Side-chain requirements for a nanobody against a bacterial nucleotidyl transferase domain protein

The target was a bacterial protein containing a polymerase nucleotidyl transferase domain, and the binder was a nanobody (VHH) of 117 residues.

Target sequence: MAKRKVKAAIEFLERCLKEGGVTPSRIILFGSQAKGKATKESDIDVVIISEDFRNKDILQRAAMTKDAEVRTLKKFMIPLDIVTLTPEENNTSLITAYTQDADVVSAK

Starting nanobody sequence: EVQLVESGGGLVQPGGSLRLSCVGSGRDLGLYRTGWYRQAPGQEPEFLARISISGVTVYADSVKGRFTISRDLAKSTVYLQMDYLKPEDTAVYYCNARNVLLGEEAWGQGTQVTVSS

Here is the predicted structure of the unmutated complex.
């Protein structure tokens, strides 16, 4: 999967998120796409960090991002694996350790 | 870590239906992308279907239109409804749960599906 197509998909995802009322402070690419080891079955693994997820449980956050996920899948034909965090969760969680090798693809 | 247990396999005639269940425990199944794979003897595992954390489904072309993945997070269960079963659907079916940020990937023990007259 070409890096340019993955970048375009993430940029489109960000636009869709904003249209749906979610303003990401960061979108972090991780997993096999970030490490350059993507295969034909590889998803785009992303973490969406946003203040808009505060006081939202997992199902509420999933509802807030689902339209953007569907639209991006339809446009690019690349499945997404989305994790949602608040800035506070990102700074203090075990997840930070797993994203050490991640590429940051959205810096606002 | 999440633990997965599949059930619902068995012997069914061609054209029949089965519903597989995968019960998760240990962690909230809503944290995981979940899916179904199958493996026949001497073959590589085959992806069938998955459902993202947000509930978006993806299917392999070989089963699209016949198989349906769903979940009930309140029951900590992922389902595979299999309709219009064919002899080539005979395999062991496995449930999978994955969250790359947690560094977790779990598999169930498998449930046998046999399609034969």
């Amino acid at each position: 999967m070409a890096k340019r197509k993955v970048k375009a998909a993430i940029e489109f995802l960000e636009r869709c998120l904003k249209e749906g009322g979610v303003t990401p402070s960061r979108i972090i690419l991780f997993g096999s796409q970030a490490k350059g080891k993507a295969t034909k079955e590889s998803d785009i693994d992303v973490v969406i960090i946003s203040e808009d997820f505060r006081n939202k449980d997992i199902l509420q956050r999933a509802a807030m991002t689902k339209d953007a996920e569907v639209r991006t899948l339809k446009k690019f034909m690349i499945p997404l694996d989305i994790v949602t965090l608040t800035p506070e969760e990102n700074n203090t969680s075990l997840i930070t350790a797993y994203t050490q090798d991640a590429d940051v693809v959205s810096a606002k | 870590e999440v633990q997965l247990v599949e059930s619902g396999g068995g012997l069914v005639q061609p054209g029949g239906s089965l519903r597989l269940s995968c019960v998760g425990s240990g962690r909230d199944l809503g944290l995981y992308r979940t899916g179904w794979y199958r493996q026949a003897p001497g073959q590589e595992p085959e992806f069938l279907a998955r459902i993202s954390i947000s509930g978006v489904t993806v299917y392999a072309d070989s089963v699209k239109g016949r198989f349906t993945i769903s979940r009930d997070l309140a029951k900590s269960t992922v389902y595979l409804q299999m309709d219009y079963l064919k002899p080539e659907d005979t395999a062991v079916y496995y449930c999978n749960a994955r969250n790359v940020l947690l560094g977790e990937e779990a598999w169930g023990q498998g449930t046998q599906v046999t399609v034969s007259s």

The site on the target spanned helical residues (including I58, A62, T65, K66, E69, V70 and I95), strand residues (including D45, D81, I82, V83 and L85) and loop residues (including F30, D43 and P79). Both chains are numbered sequentially, so nanobody positions do not follow an antibody numbering scheme.

All structures and effects on binding described here were computed, and none was measured. Each variant was made by mutating the incumbent, the best nanobody up to that point, and was compared with it. The first incumbent was the starting sequence, which the model could not place on the target with confidence.

I53V, in CDR2, left predicted binding essentially unchanged. The mutation shortened a branched hydrophobic side chain by one carbon while preserving its character. Neither version of the nanobody had a reliable pose, so no contacts could be compared, and the starting sequence remained the incumbent.

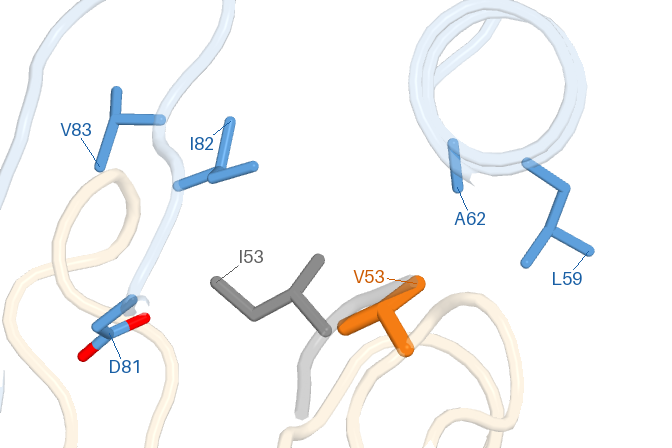
The I53V mutation near target L59, A62, D81, I82 and V83, with the old side chain in gray, the new one in orange and target residues in blue. In every panel, a dashed line is a polar contact in that particular model; a bond that most other predictions lack is treated as absent in the text.

The double mutant V56D/V100P was predicted to bind more weakly. It put a negative charge in place of a small hydrophobic group in CDR2 and introduced a backbone-constraining proline into CDR3. The binding mode stayed uncertain, and the loss could not be assigned to either mutation.

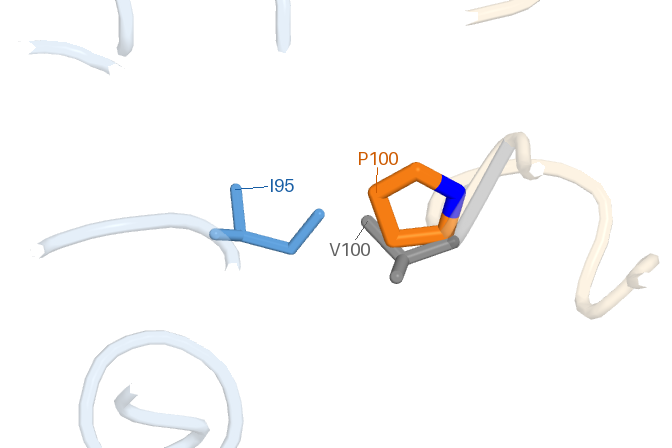
V100P near target I95, with the earlier binder superimposed on the variant's pose.

R33E, a charge reversal in CDR1, was disfavored by the calculation. There was no dependable pose to explain the result. The site did contain the acidic residues D43, D45 and D81, however, so exchanging arginine for glutamate may have turned an attraction into a repulsion.

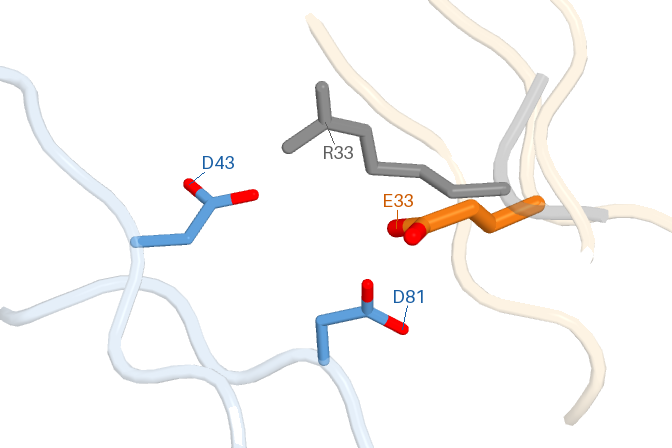
R33E with target residues D43 and D81.

S52T, in CDR2, was computed to be about neutral. Threonine retained the hydroxyl of serine and added a methyl group, and in this variant the model resolved a hydrogen bond from binder T52 to target E69. The contact suggested a partner for a small hydroxyl side chain here, but it brought no clear gain and the mutation was not kept.

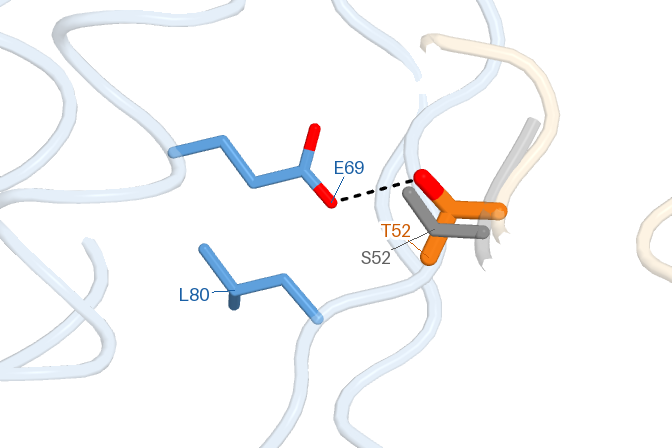
S52T with target residues E69 and L80.

The CDR2 pair S52T/S54Y was predicted to weaken binding. The variant could not be positioned reliably, and the hydrogen bond seen with T52 alone was no longer resolved. Since S52T had been neutral by itself, the likelier cause was the tyrosine, whose large, rigid ring may have been hard to accommodate in place of a serine.

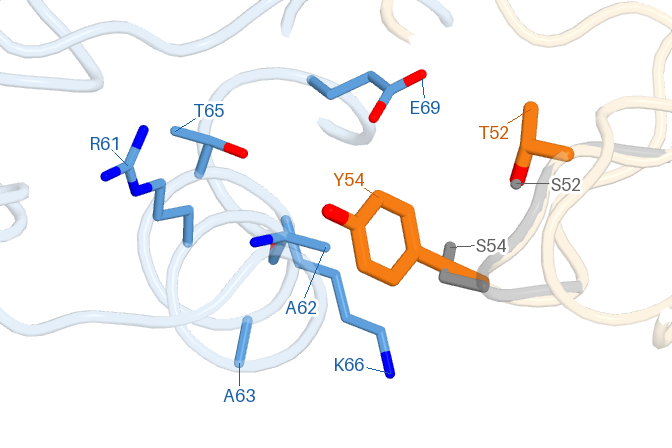
S52T/S54Y near target A62, T65, K66 and E69, with the earlier binder superimposed on the variant's pose.

S54I alone was computed to be unfavorable. Isoleucine removed the hydrogen-bonding ability of serine and added bulk close to the backbone. With the pose still undetermined, it could only be inferred that this CDR2 position suited neither a branched hydrocarbon nor, probably, an aromatic ring.

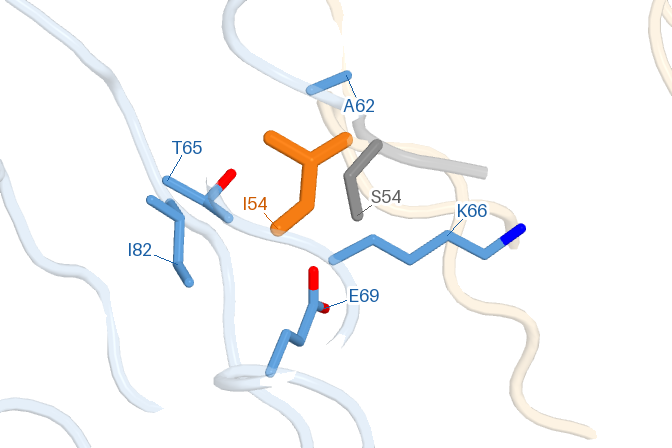
S54I with target residues A62, T65, K66, E69 and I82.

R50K, in CDR2, was predicted to bind more tightly and became the incumbent. Whereas the parent had no settled pose, binder K50 formed a salt bridge with target D43 and packed against target P79. Both arginine and lysine are positively charged, so the gain presumably came from shape. The slimmer lysine may have fitted better between these loop residues, laying its hydrocarbon stem on the proline while its amine reached the aspartate.

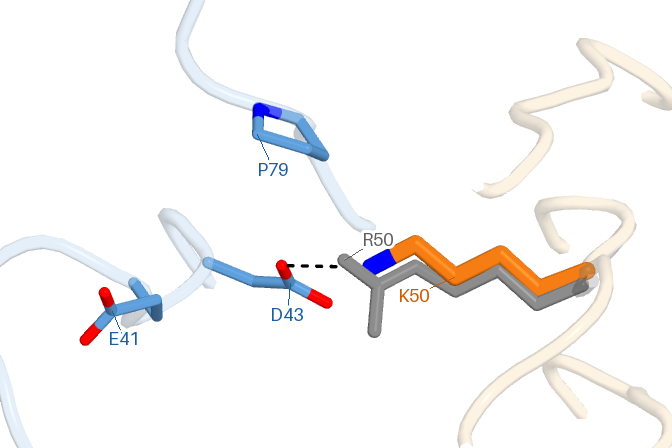
R50K with target residues E41, D43 and P79.

On this background, I53G/L101Q was strongly disfavored. In the incumbent, binder I53 of CDR2 only grazed target A62, D81, I82 and V83, while L101 of CDR3 rested on a hydrophobic patch formed by target F30, V47, V83, L85 and I95. The variant lost its defined pose. A polar amide would be a poor match for that patch, but glycine could also have loosened CDR2, and the two effects were not separated.

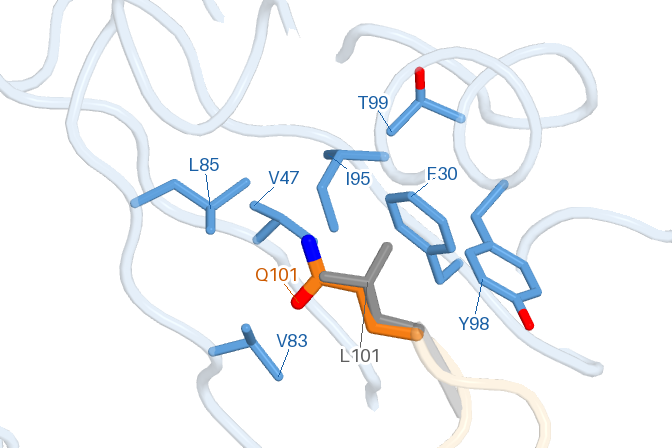
L101Q near target F30, V47, V83, L85 and I95, with the variant superimposed on the earlier design's pose.

G55D was predicted to bind more weakly. Binder G55, in CDR2, had made only marginal contact with target K66, and with aspartate the model no longer settled on a pose. Although an acid beside a lysine might seem attractive, the result suggested that the loop needed the small size or conformational freedom of glycine more than an additional charge.

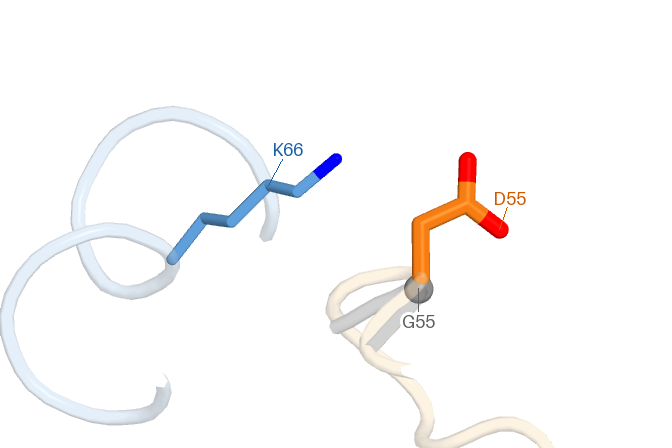
G55D with target residue K66.

S54I/R98P was computed to be highly unfavorable. Binder S54 had packed against target A62 and K66 and hydrogen-bonded to T65 and E69, while binder R98, in CDR3, had formed salt bridges with target D45 and D81. Neither replacement side chain could make those polar interactions, and the pose became unreliable. S54I had already been disfavored in the starting sequence, so the penalty could not be laid on R98P alone, although losing the charge pairing probably contributed.

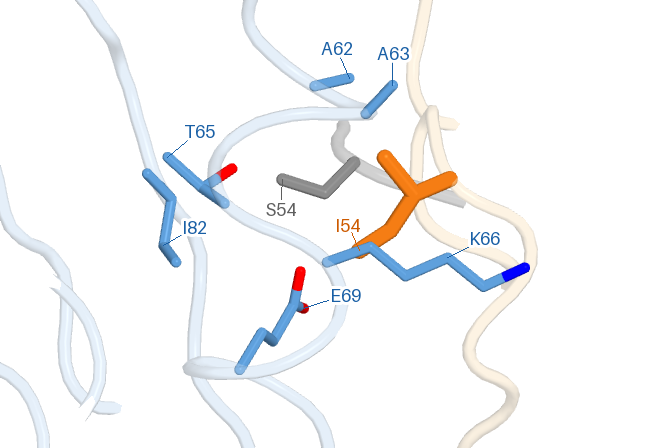
S54I, from the S54I/R98P variant, with target residues A62, T65, K66, E69 and I82.

S54Q was predicted to bind much more tightly and was carried forward with R50K. Glutamine gave up the serine's hydrogen bonds to target T65 and E69, but it packed against A62, T65, K66, E69 and I82 and formed a hydrogen bond to the backbone of I82. Elsewhere, binder D28 lost its contact with target I58.

The glutamine thus spanned the target's helix and the neighboring strand. A plausible reading of the substitutions at position 54 was that the space rewarded a long, flexible side chain with a polar tip. Serine was too short to reach across, isoleucine lacked the polar group, and tyrosine was probably too bulky and rigid.

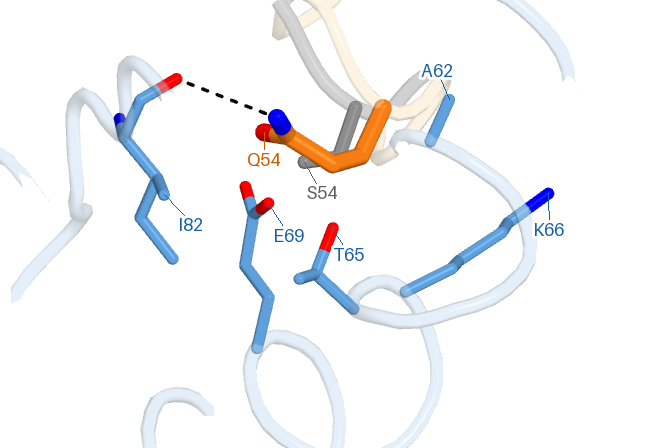
S54Q with target residues A62, T65, K66, E69 and I82.

V100P, now tested alone, made no appreciable difference to predicted binding and was not adopted. Binder V100 had packed against target F30 and D45, and proline retained only the F30 contact. This tolerance hinted that V56D had been responsible for the earlier result with V56D/V100P, although that pair was tested on a different background.

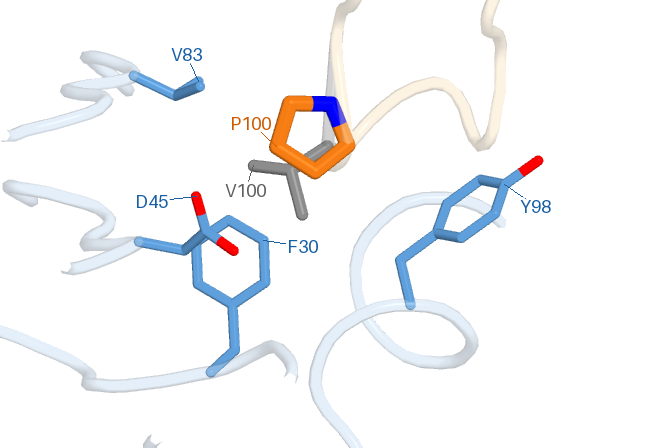
V100P with target residues F30, D45, V83 and Y98.

The calculation strongly disfavored V56F. Binder V56, in CDR2, had lain against K66, E69 and V70 on the target helix, and no trustworthy pose remained after the substitution. Phenylalanine is also hydrophobic, so size and shape were the likely problem. Valine appeared to fit closely against this surface, leaving little room for a ring.

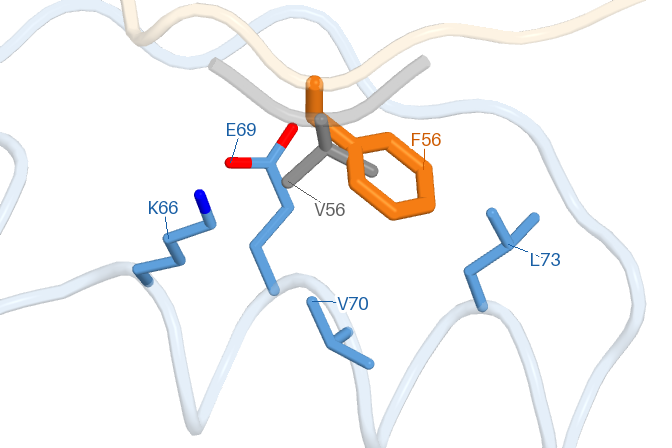
V56F with target residues K66, E69, V70 and L73.

G30A/V100I was favored by the calculation and became the incumbent, retaining R50K and S54Q. In CDR1, binder G30 had brushed target I58, and alanine extended this light contact to L59. In CDR3, isoleucine kept the valine's contact with target D45 but packed against V83 in place of F30. Binder I53 also came to pack against target I58. Slightly larger nonpolar side chains may have improved the fit, but neither mutation was tested alone, so the gain belonged to the pair.

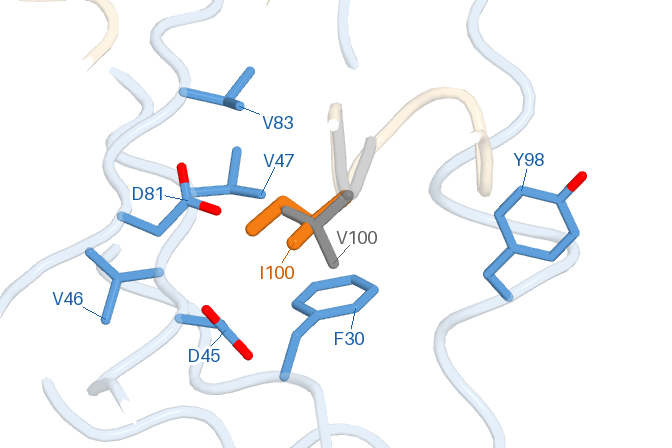
V100I, from the G30A/V100I variant, with target residues including F30, D45, D81 and V83.

V58A, in CDR2, was predicted to loosen binding and was discarded. Binder V58 had packed against target P79, which the shorter alanine scarcely reached. Binder R33 gained a contact with target D81, but this evidently did not compensate. The result suggested that covering the proline ring required more nonpolar surface than a methyl group offered.

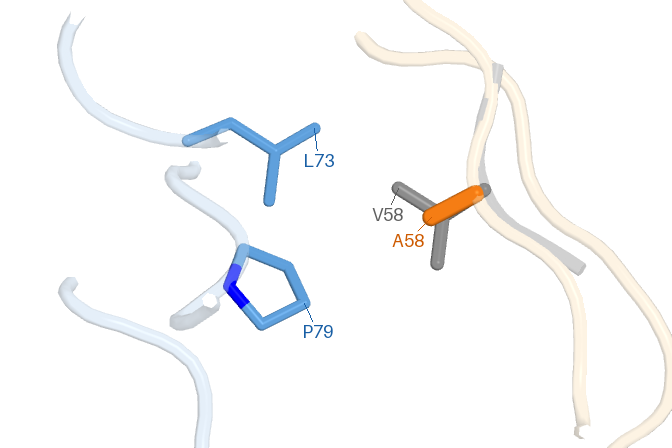
V58A with target residues L73 and P79.

D28S/T34N, both in CDR1, was neither favored nor disfavored by the calculation, and the incumbent was retained. Neither position made a persistent contact with the target before or after mutation, which was consistent with their tolerating these polar exchanges.

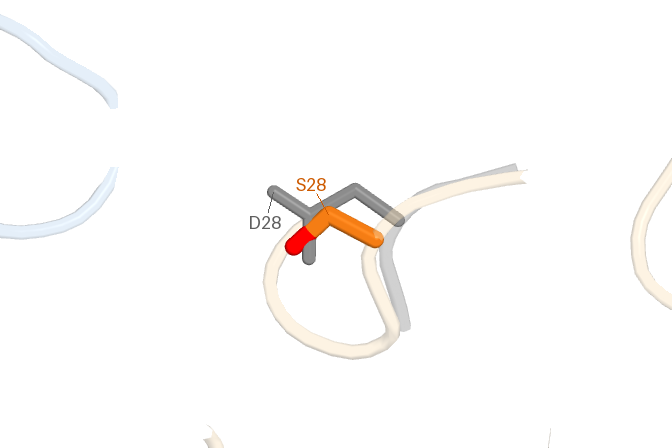
D28S, with no target residue close enough to be drawn.

The best design overall carried G30A/R50K/S54Q/V100I. It was predicted to bind much more tightly than the starting nanobody, and its interface was modelled with confidence.

Final nanobody sequence: EVQLVESGGGLVQPGGSLRLSCVGSGRDLALYRTGWYRQAPGQEPEFLAKISIQGVTVYADSVKGRFTISRDLAKSTVYLQMDYLKPEDTAVYYCNARNILLGEEAWGQGTQVTVSS

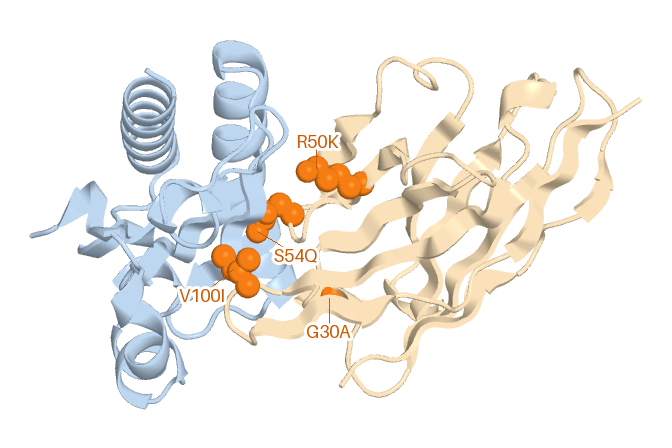
The whole final complex, with the target in pale blue, the binder in pale orange and the side chains that differ from the start as orange spheres.

Taken together, the predictions favored a binder that met the target's acidic residues with positive charge. Binder R33 and K50 formed salt bridges with target D43, and R98 with D45 and D81, with lysine preferred to arginine at position 50. Along the target helix, they favored a flexible, polar glutamine at binder position 54 that reached the backbone of target I82, a small hydroxyl at 52 for target E69, glycine at 55 and a compact valine at 56. Medium-sized aliphatic side chains supplied the remaining packing: binder I53 on target I58, binder V58 on target P79, I100 on target D45 and V83, and L101 on target V83, L85 and I95. Position 100 also tolerated proline, and positions 28 and 34 appeared to matter little.

The calculations argued against acidic residues at binder positions 33 and 55, isoleucine at 54, an aromatic ring at 56 and truncation to alanine at 58. On the weaker evidence of paired mutations, they also argued against tyrosine at 54, aspartate at 56, proline at 98, and glycine at 53 combined with glutamine at 101.